Binder substitutions against bacterial shikimate kinase

This site on bacterial shikimate kinase posed a problem of mixed chemistry. Nonpolar side chains lay among glutamates and arginines, close to a glycine-rich loop with exposed backbone, so a binder had to cover greasy surface while accommodating the polar groups around it. All structures and binding effects described here were computed predictions, not measurements.

Target sequence: MNIVLIGYRGTGKSVISRILADTLHCQRFSVDEEIVRQAGRSIPEIVEQEGWAGFRKIERELVKKVSAETGSSVIDCGGGVVLDELNVADLKRDGKIILLVSSLEKILERIHQDASRPPLTEGLSFEEEQRQILSERDPKYRAAADCIFDTTHLKPRQTAMKIIELCKKKGWV

Starting design, a 63-residue minibinder with three helices: SLEARLRREAEDILVDAIIDNPDPPSAARVFDRQGARLERRHPETRPIVADLRRKILPGEAAQ

The predicted pose of the binder on its target:
Amino acid sequence: MNIVLIGYRGTGKSVISRILADTLHCQRFSVDEEIVRQAGRSIPEIVEQEGWAGFRKIERELVKKVSAETGSSVIDCGGGVVLDELNVADLKRDGKIILLVSSLEKILERIHQDASRPPLTEGLSFEEEQRQILSERDPKYRAAADCIFDTTHLKPRQTAMKIIELCKKKGWV
Amino acid sequence: SLEARLRREAEDILVDAIIDNPDPPSAARVFDRQGARLERRHPETRPIVADLRRKILPGEAAQ
Repeated sequence: MNIVLIGYRGTGKSVISRILADTLHCQRFSVDEEIVRQAGRSIPEIVEQEGWAGFRKIERELVKKVSAETGSSVIDCGGGVVLDELNVADLKRDGKIILLVSSLEKILERIHQDASRPPLTEGLSFEEEQRQILSERDPKYRAAADCIFDTTHLKPRQTAMKIIELCKKKGWV
Repeated sequence: SLEARLRREAEDILVDAIIDNPDPPSAARVFDRQGARLERRHPETRPIVADLRRKILPGEAAQ
């Protein structure tokens, strides 16, 4: 049975997924990384050459493939994956979807700490846009999720251990 | 080099906008805001950001 992580940027999804896979001694798939690996091209190149429809078709086919593979895996999904009901159905067939959430303040703090971005001094328009994006996505994310974990006050290892504990209690692992 | 790092940062902004958003308009809004912030810090990235912007909405950029 697969453990599928979804969540906004800044919830710790990527780090937590790696800790889960290491602790459970299982394979980890990042959907966006696997797209690049199998296509042999970057995502911007795919979109430029085949358009958005082409990219989403590749993403759709990959989700179907990784969901159908034997053995338990940890699947790290980009935010757009679970907004397609067909992807959700495939992911749930032999997996459980765990939504990672955090407060907007904590999400902004973690994005700011990302080494790829300098310190942020943006005004209300940036925070307002992030709030709007979260508001638009939140119902679909919650509808897709089998379980929700708030990472606001937890370190990635603490979150990973709580997820494993819940999965064992539920008989998912 | 600095130029290579800035190009990579702009490309990461594009990739994140694509994978995290459901459609081209949503991705474009995120990319435009994040790209503008990069341009304010590093004006020399303006051509790079403009070039990358076209990859989100290839047909729309031509309109």

Each candidate was made from and compared with the working design, the best one up to that point.

1. The R37Y/K55I candidate was expected to bind far more weakly than the starting design. Binder R37 in helix 2 had formed a salt bridge with target E122, while binder K55 in helix 3 had paired with target E48 and lain against target P44. Neither replacement carried a positive charge, which may explain the loss, but no reliable pose emerged and the two effects could not be separated.

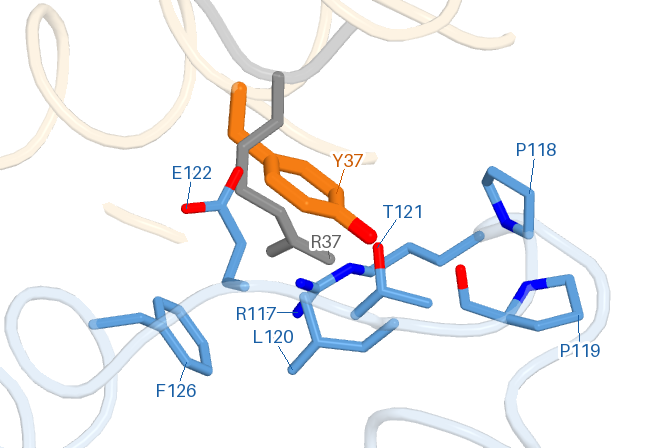
R37Y near target P118, L120, E122 and F126, with the old side chain in gray, the new one in orange and target residues in blue. The close-ups each come from a single predicted structure, whose polar contacts are dashed; the text follows the consensus of the predictions, so the two can differ.

2. Following D16W/V30Q, the complex showed essentially unchanged predicted binding, and the pair was not kept. In helix 1, tryptophan replaced a salt bridge to target R9 with packing against that arginine. In helix 2, glutamine hydrogen-bonded to target R137, where valine had only grazed target I133. The new contacts may have offset the lost charge pair.

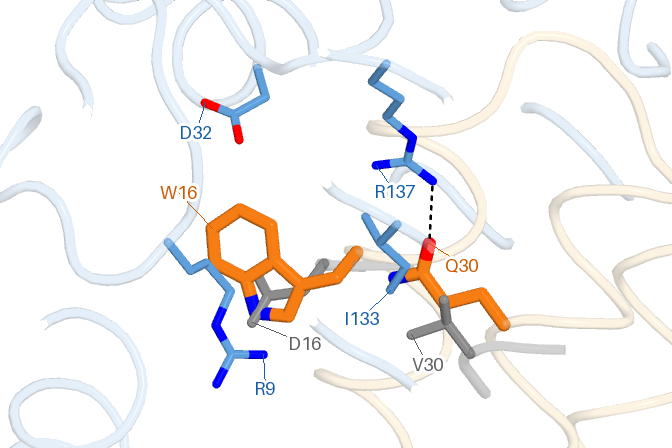
D16W and V30Q with target R9, D32, I133 and R137.

3. The predicted binding outcome for L14R/R41E, relative to the working design, was a loss. Binder L14 in helix 1 had rested on target P44, whereas binder R41 in helix 2 had no steady partner. Putting a charge at a nonpolar contact was a plausible cost, but the candidate could not be placed with confidence, and the charge reversal may also have mattered.

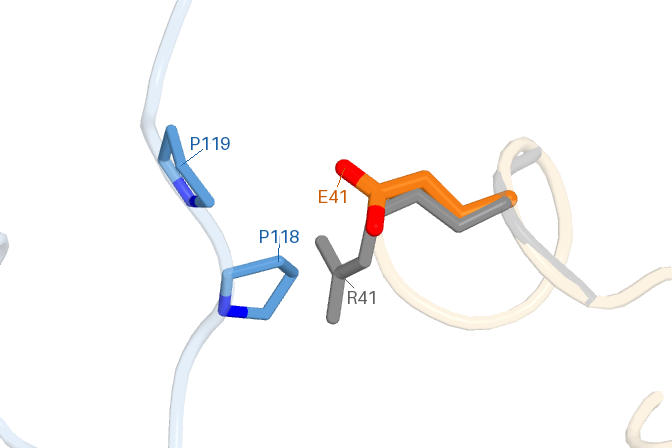
R41E near target P118 and P119.

4. D20L was predicted to hurt binding. In the loop after helix 1, binder D20 had touched target R9 and hydrogen-bonded to the backbone of target G79, while its own backbone bonded to target R137. Leucine's side chain offered no hydrogen-bond acceptor and probably suited this polar pocket poorly, although its pose remained uncertain.

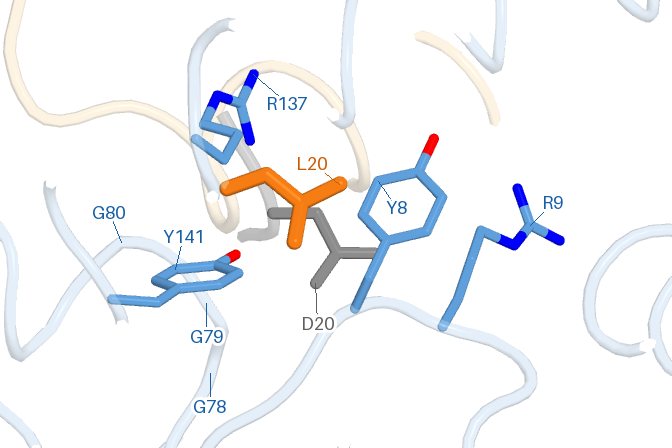
D20L among target R9, G78, G79, G80 and R137.

5. The E9I/P22A candidate was expected to bind about as tightly as the working design and was set aside. Binder I9 in helix 1 packed against target L120, where glutamate had only brushed target S116. In the loop, alanine gave up most of proline's contact with target L83. Binder D16 gained a salt bridge to target R117 as binder R40 lost its bridge to target E122, suggesting an even trade.

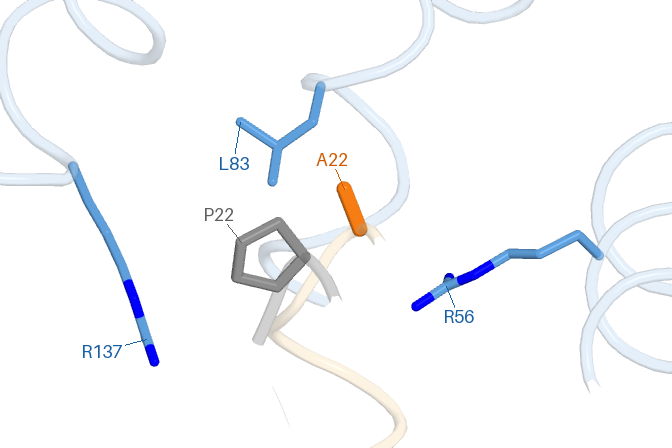
P22A with target R56, L83 and R137.

6. After I56M, modelled binding stayed about the same, and isoleucine was retained. This helix 3 residue had scarcely reached target V47 and W52, whereas the longer methionine lay against target P44 and E48. The salt bridge from binder K55 to target E48 disappeared, perhaps cancelling the benefit.

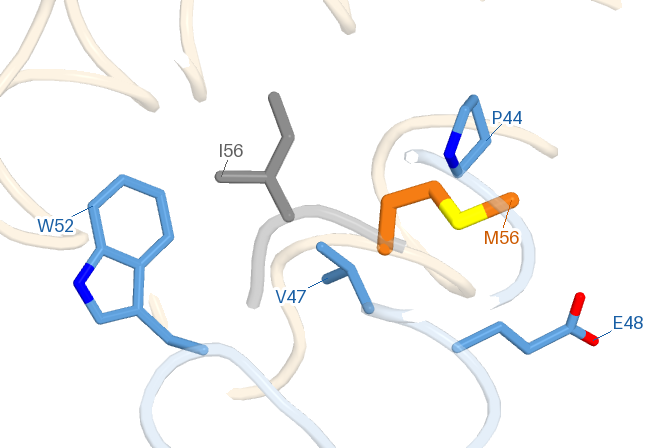
I56M with target P44, V47, E48 and W52.

7. For I18F/P24A, the computed outcome was a large loss of binding. Binder I18 in helix 1 had nestled among target I43, P44, V47, W52 and F55, and binder P24 in helix 2 had also leaned on that tryptophan. Phenylalanine may have been too bulky, or alanine too small and flexible. No trustworthy pose was available, and neither substitution was tested alone.

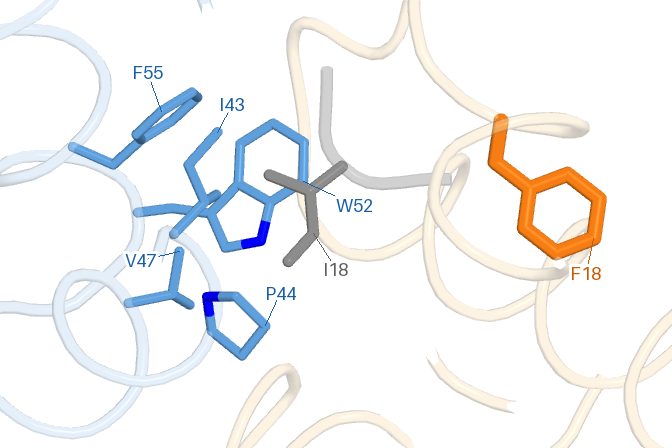
I18F among target I43, P44, V47, W52 and F55.

8. E11L greatly helped predicted binding and entered the working design. The helix 1 glutamate had made no lasting contact, but leucine packed against target P44 and E48, probably both covering nonpolar surface and relieving repulsion between acids. The pose also shifted: binder R7 paired with target E48, and binder I13 met target P118 and L120. Meanwhile, binder L14 left target P44, and binder I18 left target I43 and V47.

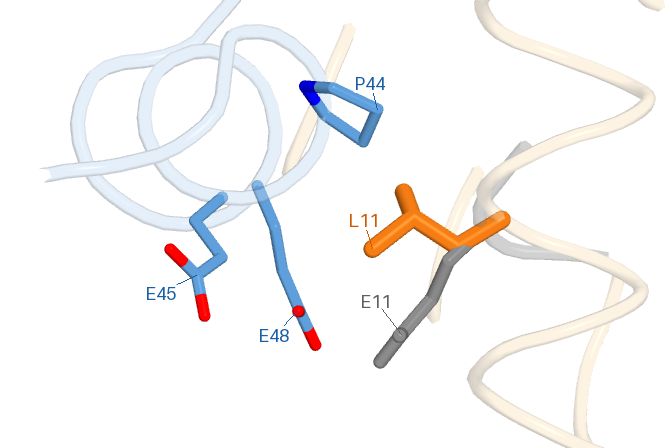
E11L beside target P44, E45 and E48.

9. The N21E/T45V candidate was expected to bind more tightly and became the working design. In the loop, binder N21 had hydrogen-bonded to target R137 and, through backbone, to target W52. Glutamate instead formed a salt bridge with that arginine, despite the nearby negative charge of target E136. In helix 3, valine just reached target L120, where threonine had lacked a steady contact. The charge pair was a plausible source of the gain, but neighbouring contacts also rearranged and neither substitution was isolated.

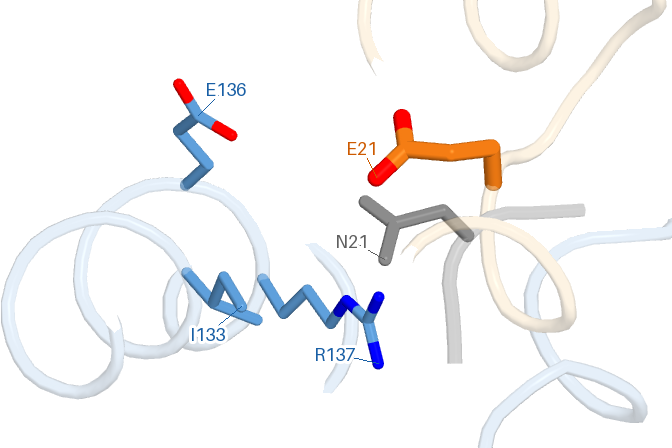
N21E with target I133, E136 and R137.

10. Following R37T/V45L, computed binding was about unchanged, and neither was carried forward. By now binder R37 only skimmed target L124, S125 and E129, and threonine just grazed the serine. Binder position 45 touched target L120 lightly with either side chain. Both positions appeared peripheral in this pose, and a new salt bridge from binder R33 to target E129 brought no net advantage.

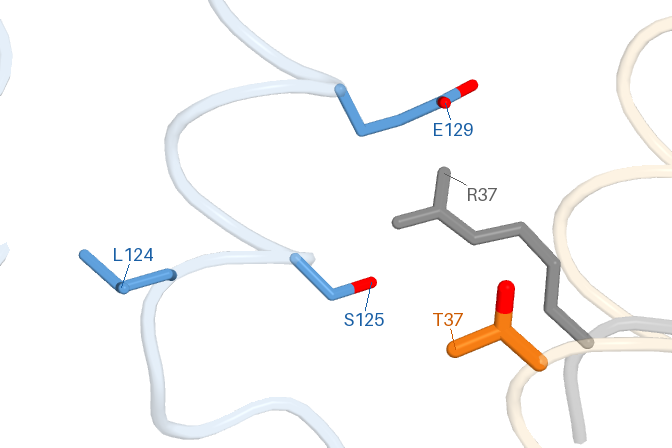
R37T near target L124, S125 and E129.

11. Against the working design, the predicted outcome for L11E was a large loss. The restored glutamate still lay against target P44 and E48, but it placed a negative charge beside the latter. Repulsion was the likely cause, perhaps compounded by binder D51 approaching the same acid. New contacts from binder R33 to target E129 and Q132 did not compensate.

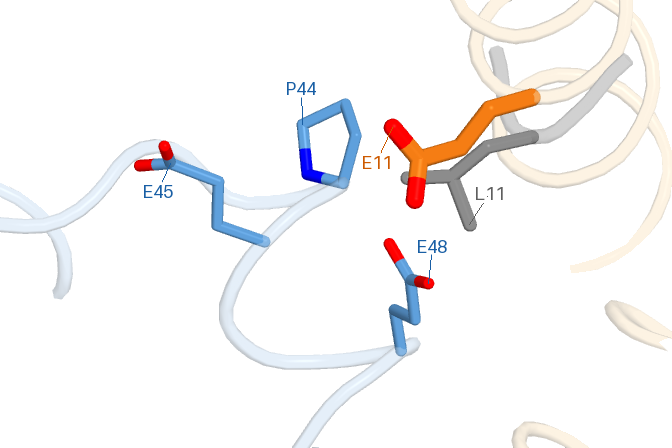
L11E beside target P44, E45 and E48.

12. D20E/A27I severely hurt modelled binding. The longer loop acid kept the salt bridge to target R137 but lost aspartate's packing and hydrogen bond at the backbone of target G80. In helix 2, isoleucine touched target W52 as alanine had, yet binder I18 lost its backbone hydrogen bond to that residue and binder P24 its packing there. Binder I19 also left target I43. Either enlargement could have disturbed a close fit.

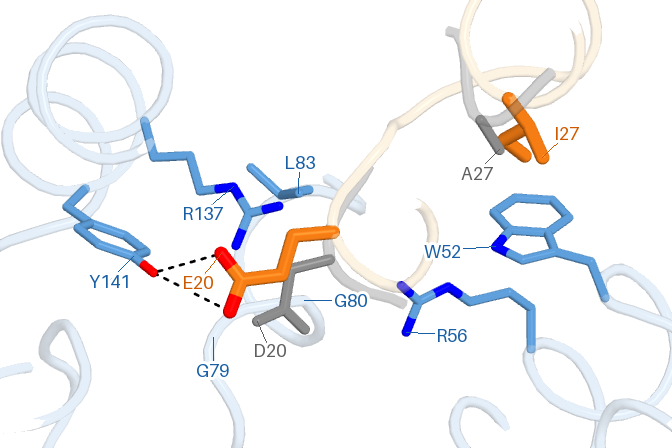
D20E and A27I with target W52, G79, G80 and R137.

13. The R7E/E21D candidate was expected to bind more weakly than the working design. At binder position 7 in helix 1, a salt bridge with target E48 gave way to neighbouring negative charges, although binder K55 picked up a bridge to that acid. Binder D21 stayed paired with target R137 and avoided target E136. The contacts pointed to the charge reversal, without excluding a cost from the shorter loop acid.

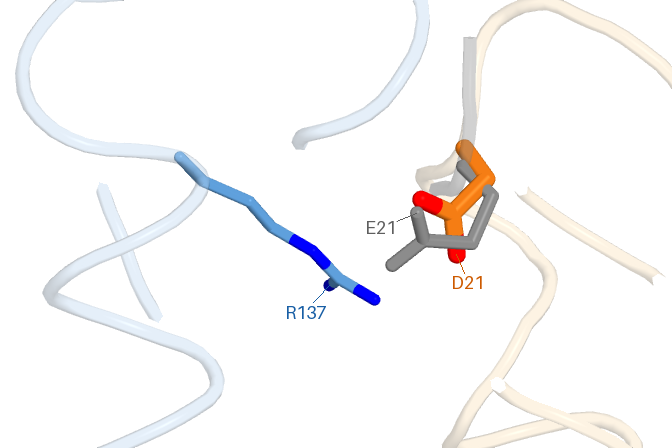
E21D beside target R137.

14. With R41L, the complex showed much the same predicted binding, so arginine stayed. Binder R41 had hydrogen-bonded to the backbone of target E122, whereas leucine rested against target G123 and L124. This target loop appeared to accept either kind of contact.

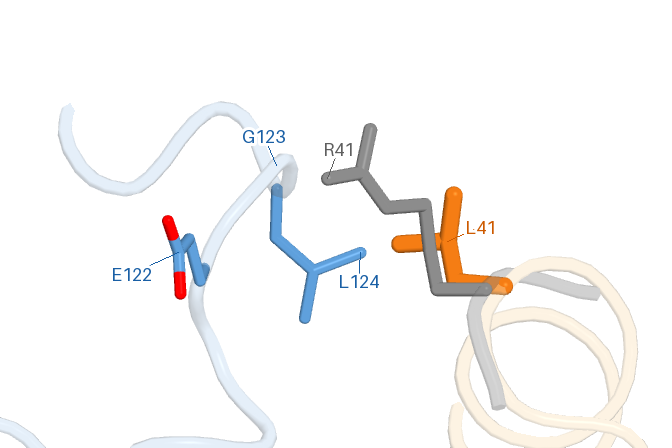
R41L with target E122, G123 and L124.

15. The computed binding outcome for L11I was a large loss relative to the working design. Isoleucine kept the contact with target P44 but not with target E48. Elsewhere, binder L38 came away from target L120, while binder D20 gained a hydrogen bond to the backbone of target G79. Since the two isomers were similarly nonpolar, branching closer to the backbone probably spoiled the fit.

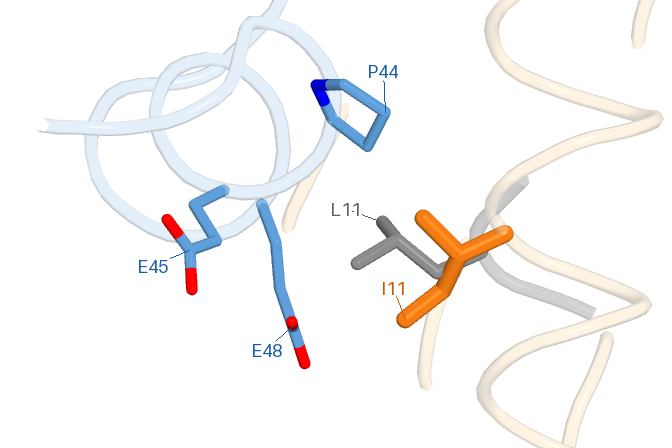
L11I beside target P44, E45 and E48.

16. R7Y/Q34V helped predicted binding, and both substitutions were kept. Tyrosine replaced arginine's salt bridge to target E48 with a hydrogen bond and packing against the same residue. In helix 2, valine gave up glutamine's hydrogen bond to target E129 and only brushed target F126. Nearby, binder R37 settled against that phenylalanine and bonded to the backbone of target S125. The gain could have come from the tyrosine, the helix 2 rearrangement or both.

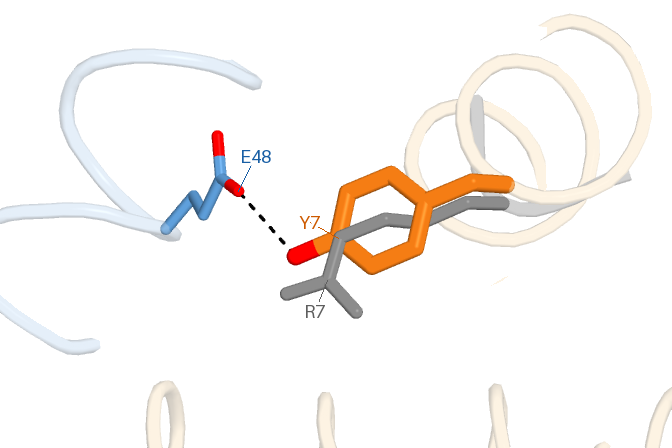
R7Y beside target E48.

The best design overall carried R7Y/E11L/N21E/Q34V/T45V. It was predicted to bind far better than the starting design, with a confidently modelled interface.

Final sequence: SLEARLYREALDILVDAIIDEPDPPSAARVFDRVGARLERRHPEVRPIVADLRRKILPGEAAQ

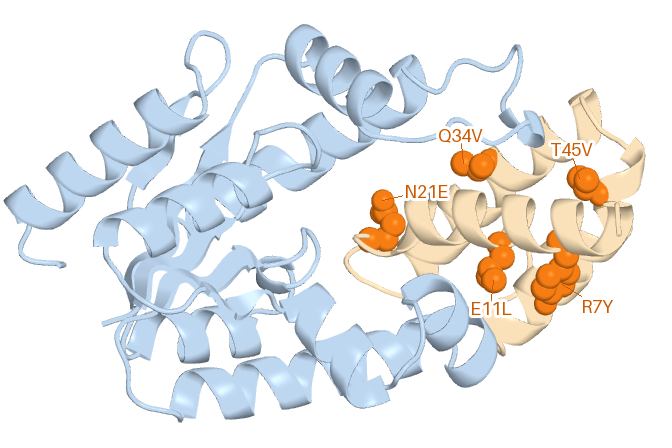
The whole final complex, with the target in pale blue, the binder in pale orange and side chains that differ from the start as orange spheres.

The predictions most clearly favored leucine at binder position 11, against target P44 and E48. Both charge and shape seemed to matter there, since glutamate and isoleucine each fared far worse. Around it, they favored partners for target E48, such as binder Y7 and K55, although these positions were changed only alongside others.

In the binder loop, the preferred arrangement was a short aspartate at position 20, reaching the target's glycine backbone, and glutamate at 21, both paired with target R137. Nonpolar binder I18, P24 and A27 covered target W52, while binder L6, I13, L38 and V45 gathered around target L120. Binder positions 41 and 56 tolerated leucine and methionine, respectively, without benefit. The predictions argued against acids facing target E48 and leucine at binder position 20. Less certainly, they disfavored lengthening that aspartate or adding bulk beside target W52.